# Designing a nanobody against a DUF2384 protein

The target is a DUF2384 domain-containing protein from Gammaproteobacteria: MTTDIWNPTQKSIQSSYVINMTFLQSIIQLMEDNDSLSVESLLTHEEQQKHRFIMQLPKEQWFAIKDSLSVDDIHLLIKFFTLAEMQFSDWTGKEKSPVIWLTKILRQKGKILEKELLLWIKENSSNKFLPYGAL

The starting nanobody, numbered sequentially along its chain: EVQLVESGGGLVQPGGSLRLSCAASDYISSLIYVGWYRQAPGKGREFVAAIRRGGKTIYADSVKGRFTISRDNSKNTVYLQMNSLRAEDTAVYYCAAVIRREELEEYWGQGTQVTVSS

Co-folded model of the target and the binder:
Amino acid sequence: MTTDIWNPTQKSIQSSYVINMTFLQSIIQLMEDNDSLSVESLLTHEEQQKHRFIMQLPKEQWFAIKDSLSVDDIHLLIKFFTLAEMQFSDWTGKEKSPVIWLTKILRQKGKILEKELLLWIKENSSNKFLPYGAL
Amino acid sequence: EVQLVESGGGLVQPGGSLRLSCAASDYISSLIYVGWYRQAPGKGREFVAAIRRGGKTIYADSVKGRFTISRDNSKNTVYLQMNSLRAEDTAVYYCAAVIRREELEEYWGQGTQVTVSS
């Protein structure tokens, strides 16, 4: 229940959102259990609304947690965020997508995005910036 | 509601060991995630280690090779074995867990103090 007077602006809510490690690790586990190209059932609409600004977080927040993510975890998150941008109505990343930052973190860990995953991203997203950003 | 009770904290000399326990009131096999966090005075809470339902373990770089997380489903308990302790490991250690019901629900213990001092 909200009123127009007290509804916070999107910019105000976005500036206060920060990465929550328990949420992120929960998503990774749900993706590990998920054999589908559908991610809509992984989060309720309320959870999607609560976390939508994760798609807009600056690079620095992702780099701050990079040592807590294994290569396999990064792959699962890349898949999740690729699908979520297409399937969750309020999750717009474009050139700020976490996929871009996670791909750069892979490179810092001495890994490259394998051809099969690159093709998968392009098959499953209309976001022209994935996975490397504005080149 | 999931209740988490931490134990095993204490005072230890540098290079020593402690084993923390996190006992859960609900079946630990139904929890998506159980993790350990720590908070030193004047600092933010930081991730230490976690174990996911599938058994995969995750460690912060600062504790890799020194700390080991494990679980015993029959005792509904997650353990954090802390070896080669250093002064910078001094903190309150918190257990956190996530379960999926209608939505993701996050629960925290009250914390247990670990002090590494000569």
């Amino acid at each position: 229940m909200t009123t127009d007077i007290w509804n916070p602006t999107q910019k105000s809510i976005q500036s206060s959102y920060v990465i929550n490690m328990t949420f992120l690790q929960s998503i990774i586990q749900l993706m590990e259990d998920n054999d589908s190209l559908s991610v809509e059932s992984l989060l309720t609409h309320e959870e999607q609304q609560k976390h939508r600004f994760i798609m807009q977080l600056p690079k620095e927040q992702w780099f701050a947690i990079k040592d807590s993510l294994s290569v396999d975890d990064i792959h699962l998150l890349i898949k999740f965020f690729t699908l979520a941008e297409m399937q969750f109505s309020d999750w717009t990343g474009k050139e700020k997508s976490p996929v871009i930052w996670l791909t750069k973190i892979l490179r810092q860990k001495g890994k490259i995005l394998e051809k099969e995953l690159l093709l998968w991203i392009k098959e499953n997203s209309s976001n022209k910036f994935l996975p490397y950003g504005a080149l | 509601e999931v209740q988490l009770v931490e134990s095993g904290g204490g005072l230890v000399q540098p290079g020593g060991s402690l084993r923390l326990s996190c006992a859960a009131s609900d079946y630990i096999s139904s929890l998506i995630y159980v993790g350990w966090y720590r908070q030193a005075p004047g600092k933010g809470r930081e991730f230490v280690a976690a174990i996911r339902r599938g058994g995969k373990t995750i460690y912060a770089d600062s504790v890799k090779g020194r700390f080991t997380i494990s679980r015993d489903n029959s005792k509904n308990t997650v353990y954090l074995q802390m070896n080669s302790l250093r002064a910078e490991d001094t903190a309150v250690y918190y257990c956190a867990a996530v379960i999926r019901r209608e939505e993701l629900e996050e629960y925290w213990g009250q914390g247990t103090q670990v002090t590494v001092s000569s």

All structures here are predicted, and each effect comes from comparing computed interface scores rather than from measurement.

## CDR3 and the CDR2 arginines

Step 1, I99K+E102G, scores above the starting design and becomes the reference, the design that further substitutions build on and are compared with. Binder position 99 has no lasting contact as either residue, and position 102 only grazes target Thr44. Elsewhere, binder Lys64 and Glu103 gain hydrogen bonds to the target's Asp67 backbone and Thr44, while binder Lys56 loses its salt bridge to target Asp72. The benefit may be indirect, since the substituted residues' own contacts do not explain it.

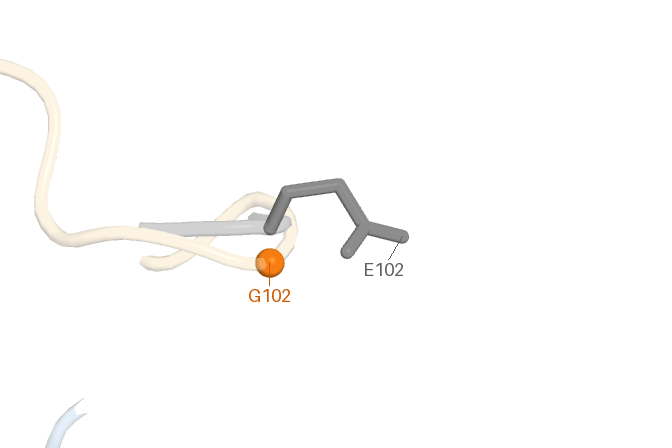
E102G, with the old side chain gray and the new one orange; target residues, blue in close-ups, are too distant to appear here. Only one of the repeated predictions is pictured each time, with dashes for its possible hydrogen bonds; the discussion ignores those that don't recur across predictions.

In step 2, R52V+R53Y, the predicted effect is strongly negative. In the reference, binder Arg52 hydrogen-bonds to target Gln25, lies against Gln25, Ile28 and Gln29, and forms salt bridges with Glu32 and Asp73. Binder Arg53 rests on target Gln29 and pairs with Asp33. The variant cannot be placed reliably, plausibly because it withdraws positive charge from an acidic patch.

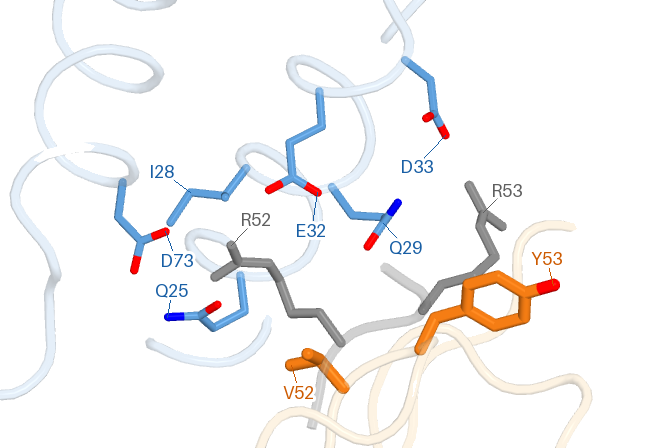
R52V+R53Y with target Gln25, Gln29, Glu32, Asp33 and Asp73.

Step 3, R52L+R53L, scores far below the reference, with no dependable binding mode. Leucine retains some of arginine's hydrocarbon bulk but cannot form its salt bridges, which suggests that nonpolar packing is not enough here.

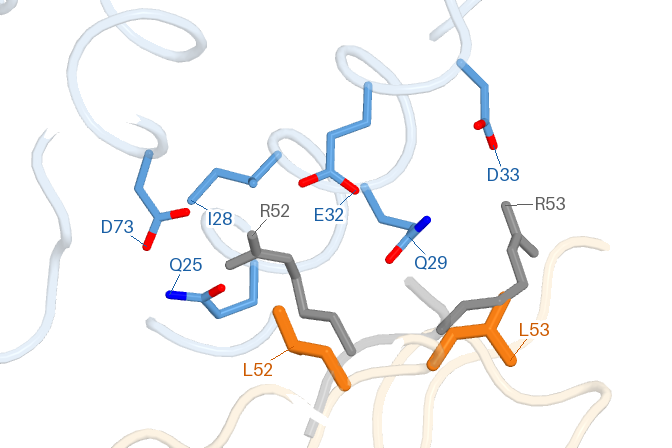
R52L+R53L with target Gln25, Gln29, Glu32, Asp33 and Asp73.

## The loops around target Ser26 and Gln29

With I32P+G102T in step 4, the modelled interface deteriorates sharply. Binder Ile32 sits on target Ser26 and Gln29 in the reference, and Gly102 merely brushes target Thr44. The variant's placement is uncertain. Adding proline or removing glycine restricts the backbone, so either could distort a loop.

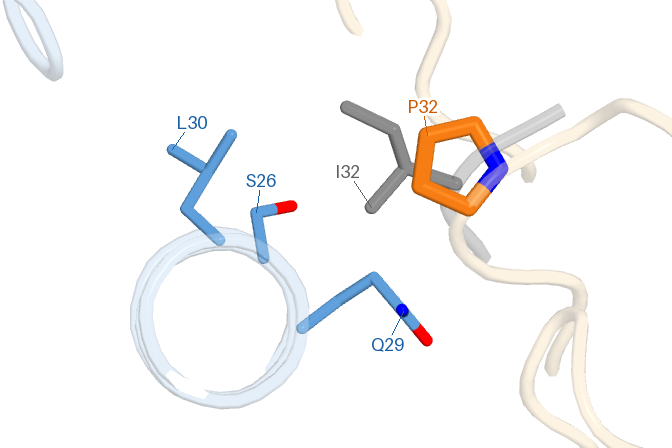
I32P beside target Ser26, Gln29 and Leu30.

Step 5, G54S+R100K, is predicted to bind more tightly and becomes the reference. Binder Ser54 keeps glycine's backbone hydrogen bond to target Gln29 and adds side-chain bonds to Gln29 and Glu32. Binder Lys100 gives up arginine's bond to the target Ser41 backbone, keeps the Leu42 contacts and also leans on Leu30. Either the new hydroxyl or the added packing could account for the gain.

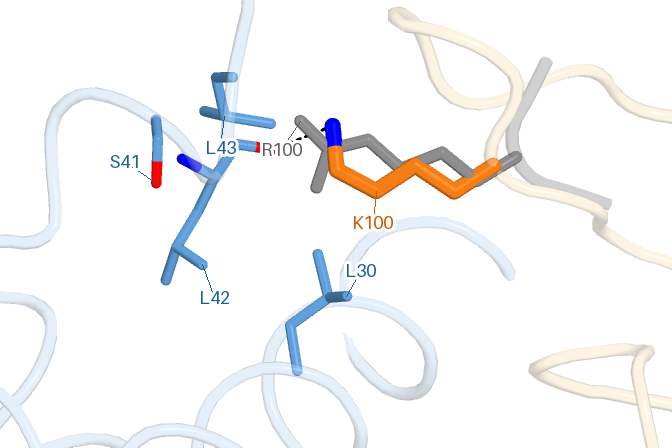
R100K near target Leu30, Ser41, Leu42 and Leu43.

Step 6, I32V+V98Q, is far inferior by the score. In the reference, binder Ile32 covers target Ser26, Gln29 and Leu30, while binder Val98 lightly touches target Thr22 and Ser26. The variant yields no trustworthy contacts. A longer, polar glutamine may fit poorly at 98, but this step does not separate the two substitutions.

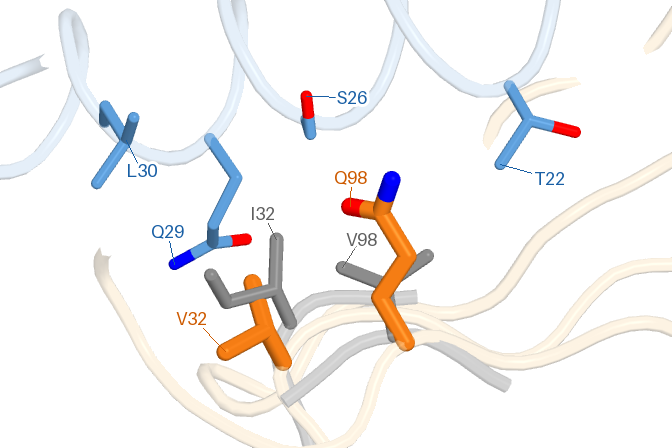
I32V+V98Q with target Thr22, Ser26, Gln29 and Leu30.

For step 7, I32Y+Y33R, the predicted effect is large and negative. A bulky ring replaces binder Ile32, and a charged chain replaces Tyr33, which lies against target Thr22 and Gln25. Crowding against the helix is a possible cause, though no reliable complex emerges to confirm it.

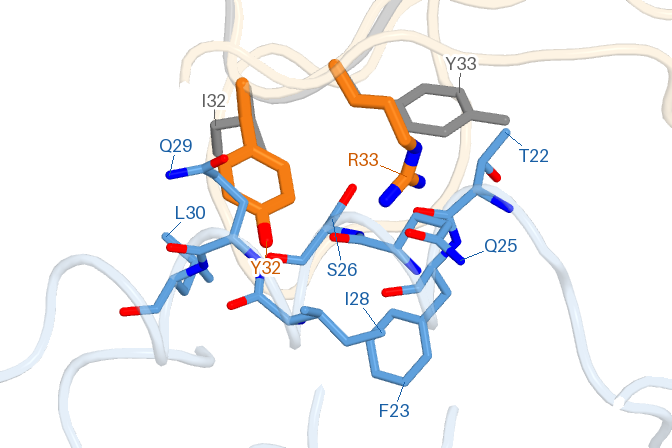
I32Y+Y33R laid onto the earlier design's pose, with target Thr22, Gln25, Ser26, Gln29 and Leu30.

Step 8 introduces I32T+L104V and scores far below the reference. Threonine makes binder position 32 more polar, while valine shortens Leu104, which contacts target Phe23, Ser26 and Glu47 and makes a backbone hydrogen bond to Glu47. Both could weaken packing, but the variant's position is too uncertain to tell.

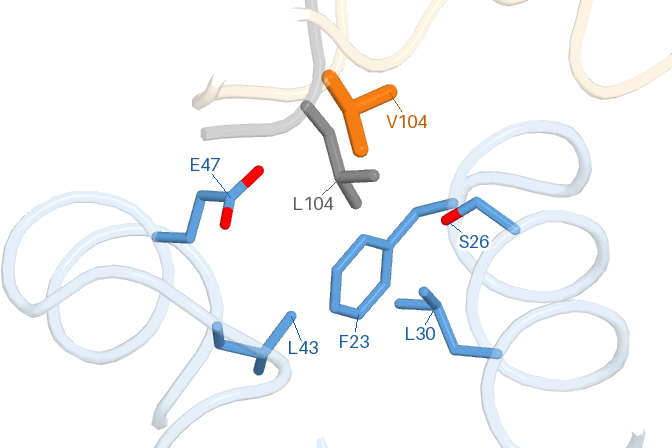
L104V among target Phe23, Ser26, Leu30, Leu43 and Glu47.

## The surface around target Gln25 and the acidic patch

In step 9, Y33V+I58A, the modelled interface improves, and this design becomes the reference. Binder Val33 touches target Gln25 and Ser26, where tyrosine touched Thr22 and Gln25. Binder Ala58 largely gives up isoleucine's contact with target Gln25 and Ser68, yet its neighbour Tyr59 gains a backbone hydrogen bond to Ser68. Smaller side chains may let the surfaces settle together more comfortably.

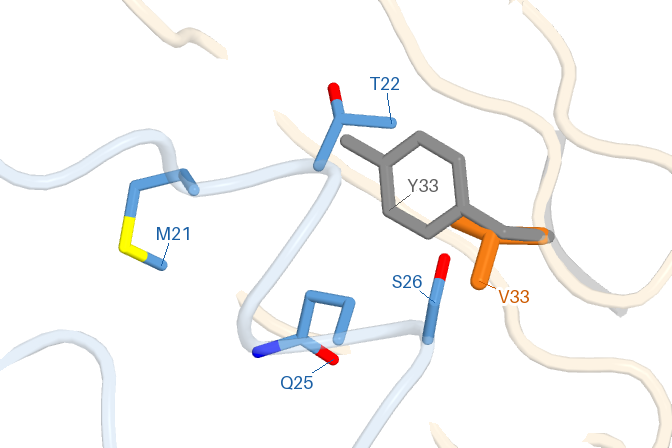
Y33V beside target Met21, Thr22, Gln25 and Ser26.

Step 10, R52T+E103S, is predicted to bind more weakly. Binder Thr52 touches and hydrogen-bonds to target Gln29 but loses arginine's reach to Gln25, Ile28, Glu32 and Asp73. Binder Lys56 picks up a salt bridge to target Asp73, and Ser103 removes a negative charge near target Glu46 and Glu47. Neither apparently makes up for the arginine.

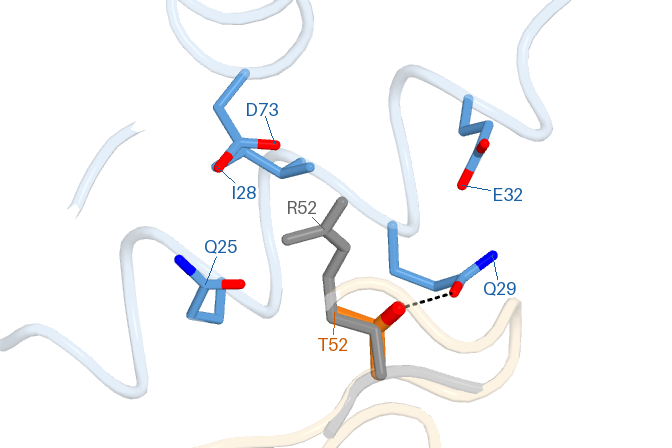
R52T with target Gln25, Ile28, Gln29, Glu32 and Asp73.

Step 11, V33M+Y59Q, scores about level with the reference, which is retained. Binder Met33 contacts target Thr22 and Gln25 instead of Gln25 and Ser26. Binder Gln59 preserves the bond to target Ser68, as expected for an interaction made through the backbone.

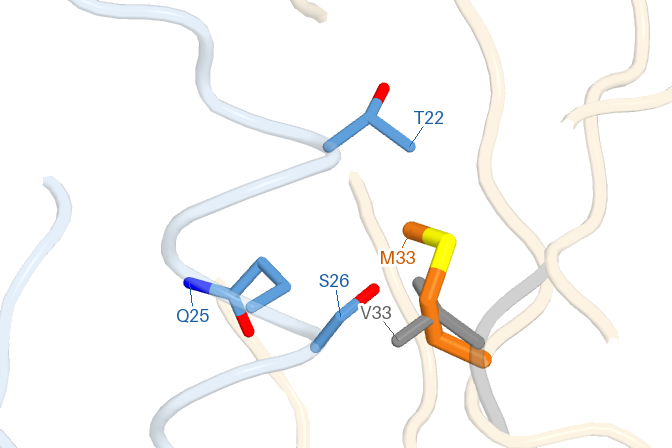
V33M beside target Thr22, Gln25 and Ser26.

The predicted effect of R53Y+K56P in step 12 is roughly neutral, and the pair is not carried forward. Binder Tyr53 still rests on target Gln29 and replaces the Asp33 salt bridge with a hydrogen bond. Binder Pro56 loses lysine's salt bridge to target Glu32. Since tyrosine is tolerated at 53 here, losing Arg52 is the likelier cause of the result in step 2.

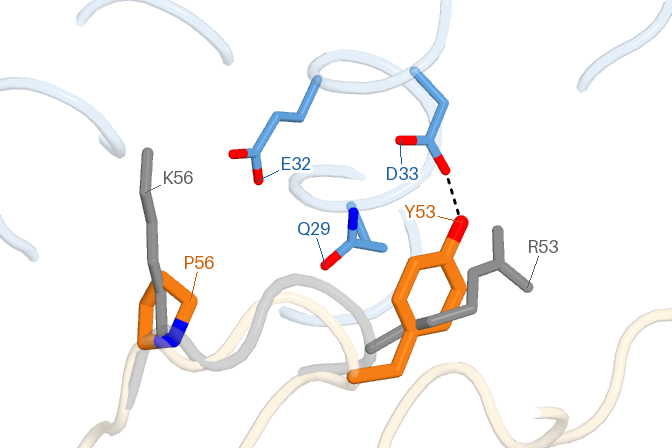
R53Y+K56P with target Gln29, Glu32 and Asp33.

Step 13, I32V+Y59V, leaves the score essentially unchanged, so the reference stands. Like isoleucine, binder Val32 lies on target Ser26 and Gln29, and binder Val59 keeps the backbone bond to target Ser68. This casts suspicion on V98Q in step 6, although the surrounding sequence differs.

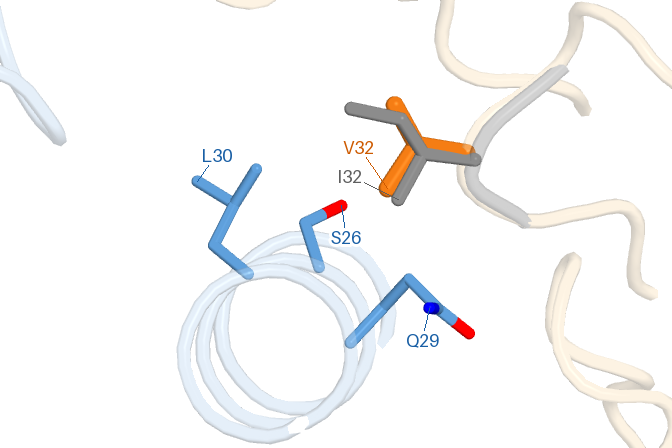
I32V beside target Ser26, Gln29 and Leu30.

## From target Asn20 along the helix

Step 14, A50P+E106M, is inferior by the score. Binder Pro50 presses on target Gln25, which alanine hardly reaches. Binder Met106 maintains contact with target Thr22 but loses glutamate's hydrogen bond to Asn20. That loss, or backbone strain from proline, could be responsible.

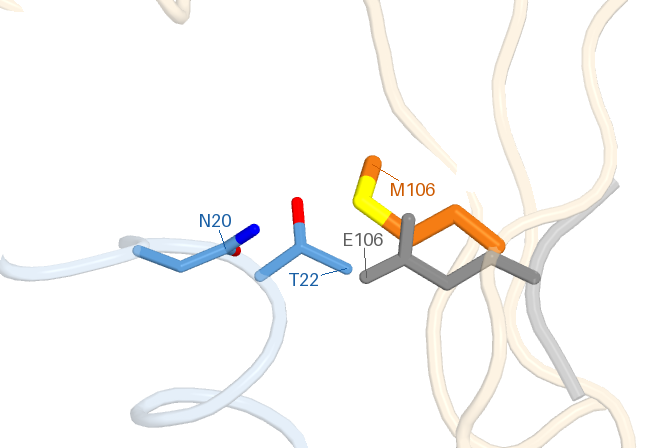
E106M near target Asn20 and Thr22.

With A58L+V98F in step 15, the modelled interface deteriorates greatly. Both side chains gain contact: binder Leu58 meets target Gln25, and binder Phe98 extends beyond target Thr22 to Phe23 and Ser26. However, binder Arg53 loses its backbone bond to target Gln29, and binder Ser54 and Lys56 lose their polar links to target Glu32. The added bulk seems to displace CDR2.

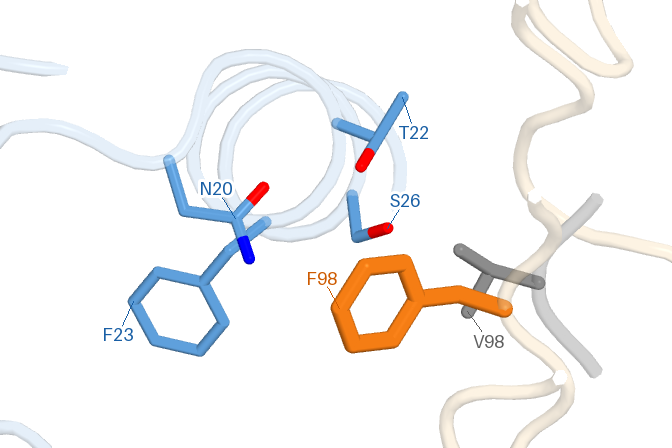
V98F with target Asn20, Thr22, Phe23 and Ser26.

Step 16, R52G+E103R, is predicted to bind much more weakly. Binder Gly52 retains only a glancing contact with target Gln29. Binder Arg103 removes the like-charge pairing with target Glu46 and Glu47, but simply lies against Glu47 without a salt bridge. Binder Lys56 again reaches target Asp73, apparently without replacing what Arg52 supplies.

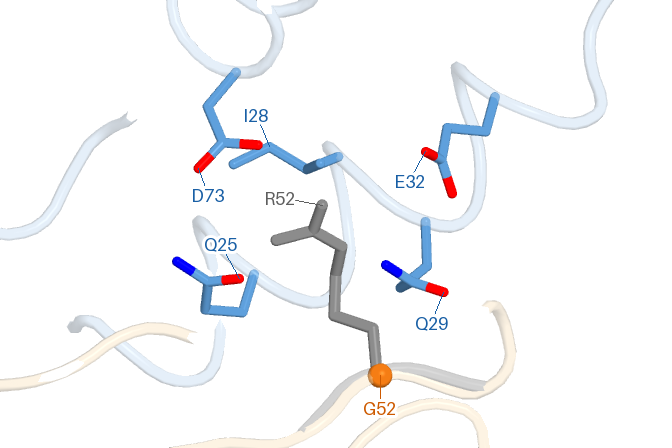
R52G with target Gln25, Ile28, Gln29, Glu32 and Asp73.

## The interface as a whole

The best design is the reference from step 9. It carries Y33V+G54S+I58A+I99K+R100K+E102G, scores far above the start and has a confidently predicted interface.

Its sequence is: EVQLVESGGGLVQPGGSLRLSCAASDYISSLIVVGWYRQAPGKGREFVAAIRRSGKTAYADSVKGRFTISRDNSKNTVYLQMNSLRAEDTAVYYCAAVKKRGELEEYWGQGTQVTVSS

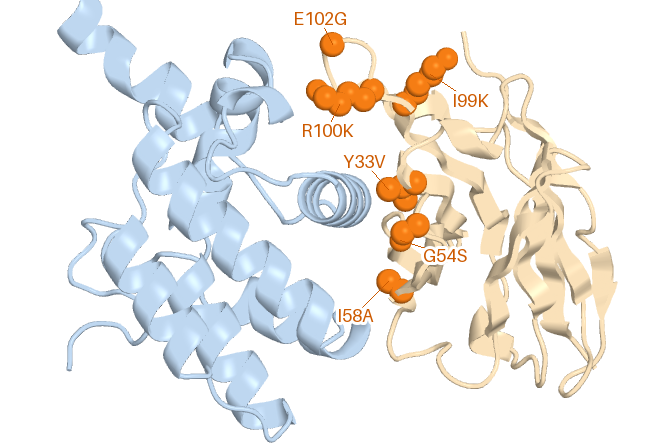
The final complex, with the target pale blue, the binder pale orange and side chains that differ from the start as orange spheres.

The predictions favor a binder that covers the target helix from Met21 to Asp33 and brings positive charge to its acidic end. Binder Arg52 appears central, reaching target Gln25, Glu32 and Asp73. Every variant lacking it scores lower, although each also carries another substitution. Beside it, the favored designs have hydrogen-bond donors, with arginine or tyrosine at 53 and serine at 54.

Along the helix, the predictions favor modest nonpolar binder side chains: isoleucine or valine at 32, valine or methionine at 33, alanine at 58, valine at 98 and leucine at 104. At the edges, binder Lys100 bonds to the target Leu42 backbone and binder Glu106 to target Asn20. Binder position 59 works through its backbone and accepts varied side chains.

The computed results argue against shortening Arg52, enlarging 58 and 98 together, or placing Tyr32 beside Arg33. More tentatively, they disfavor proline at 32 or 50, polar residues at 32 or 98, and losing the hydrogen bond at 106. Extra packing appears to be a poor trade when it costs CDR2 its polar contacts.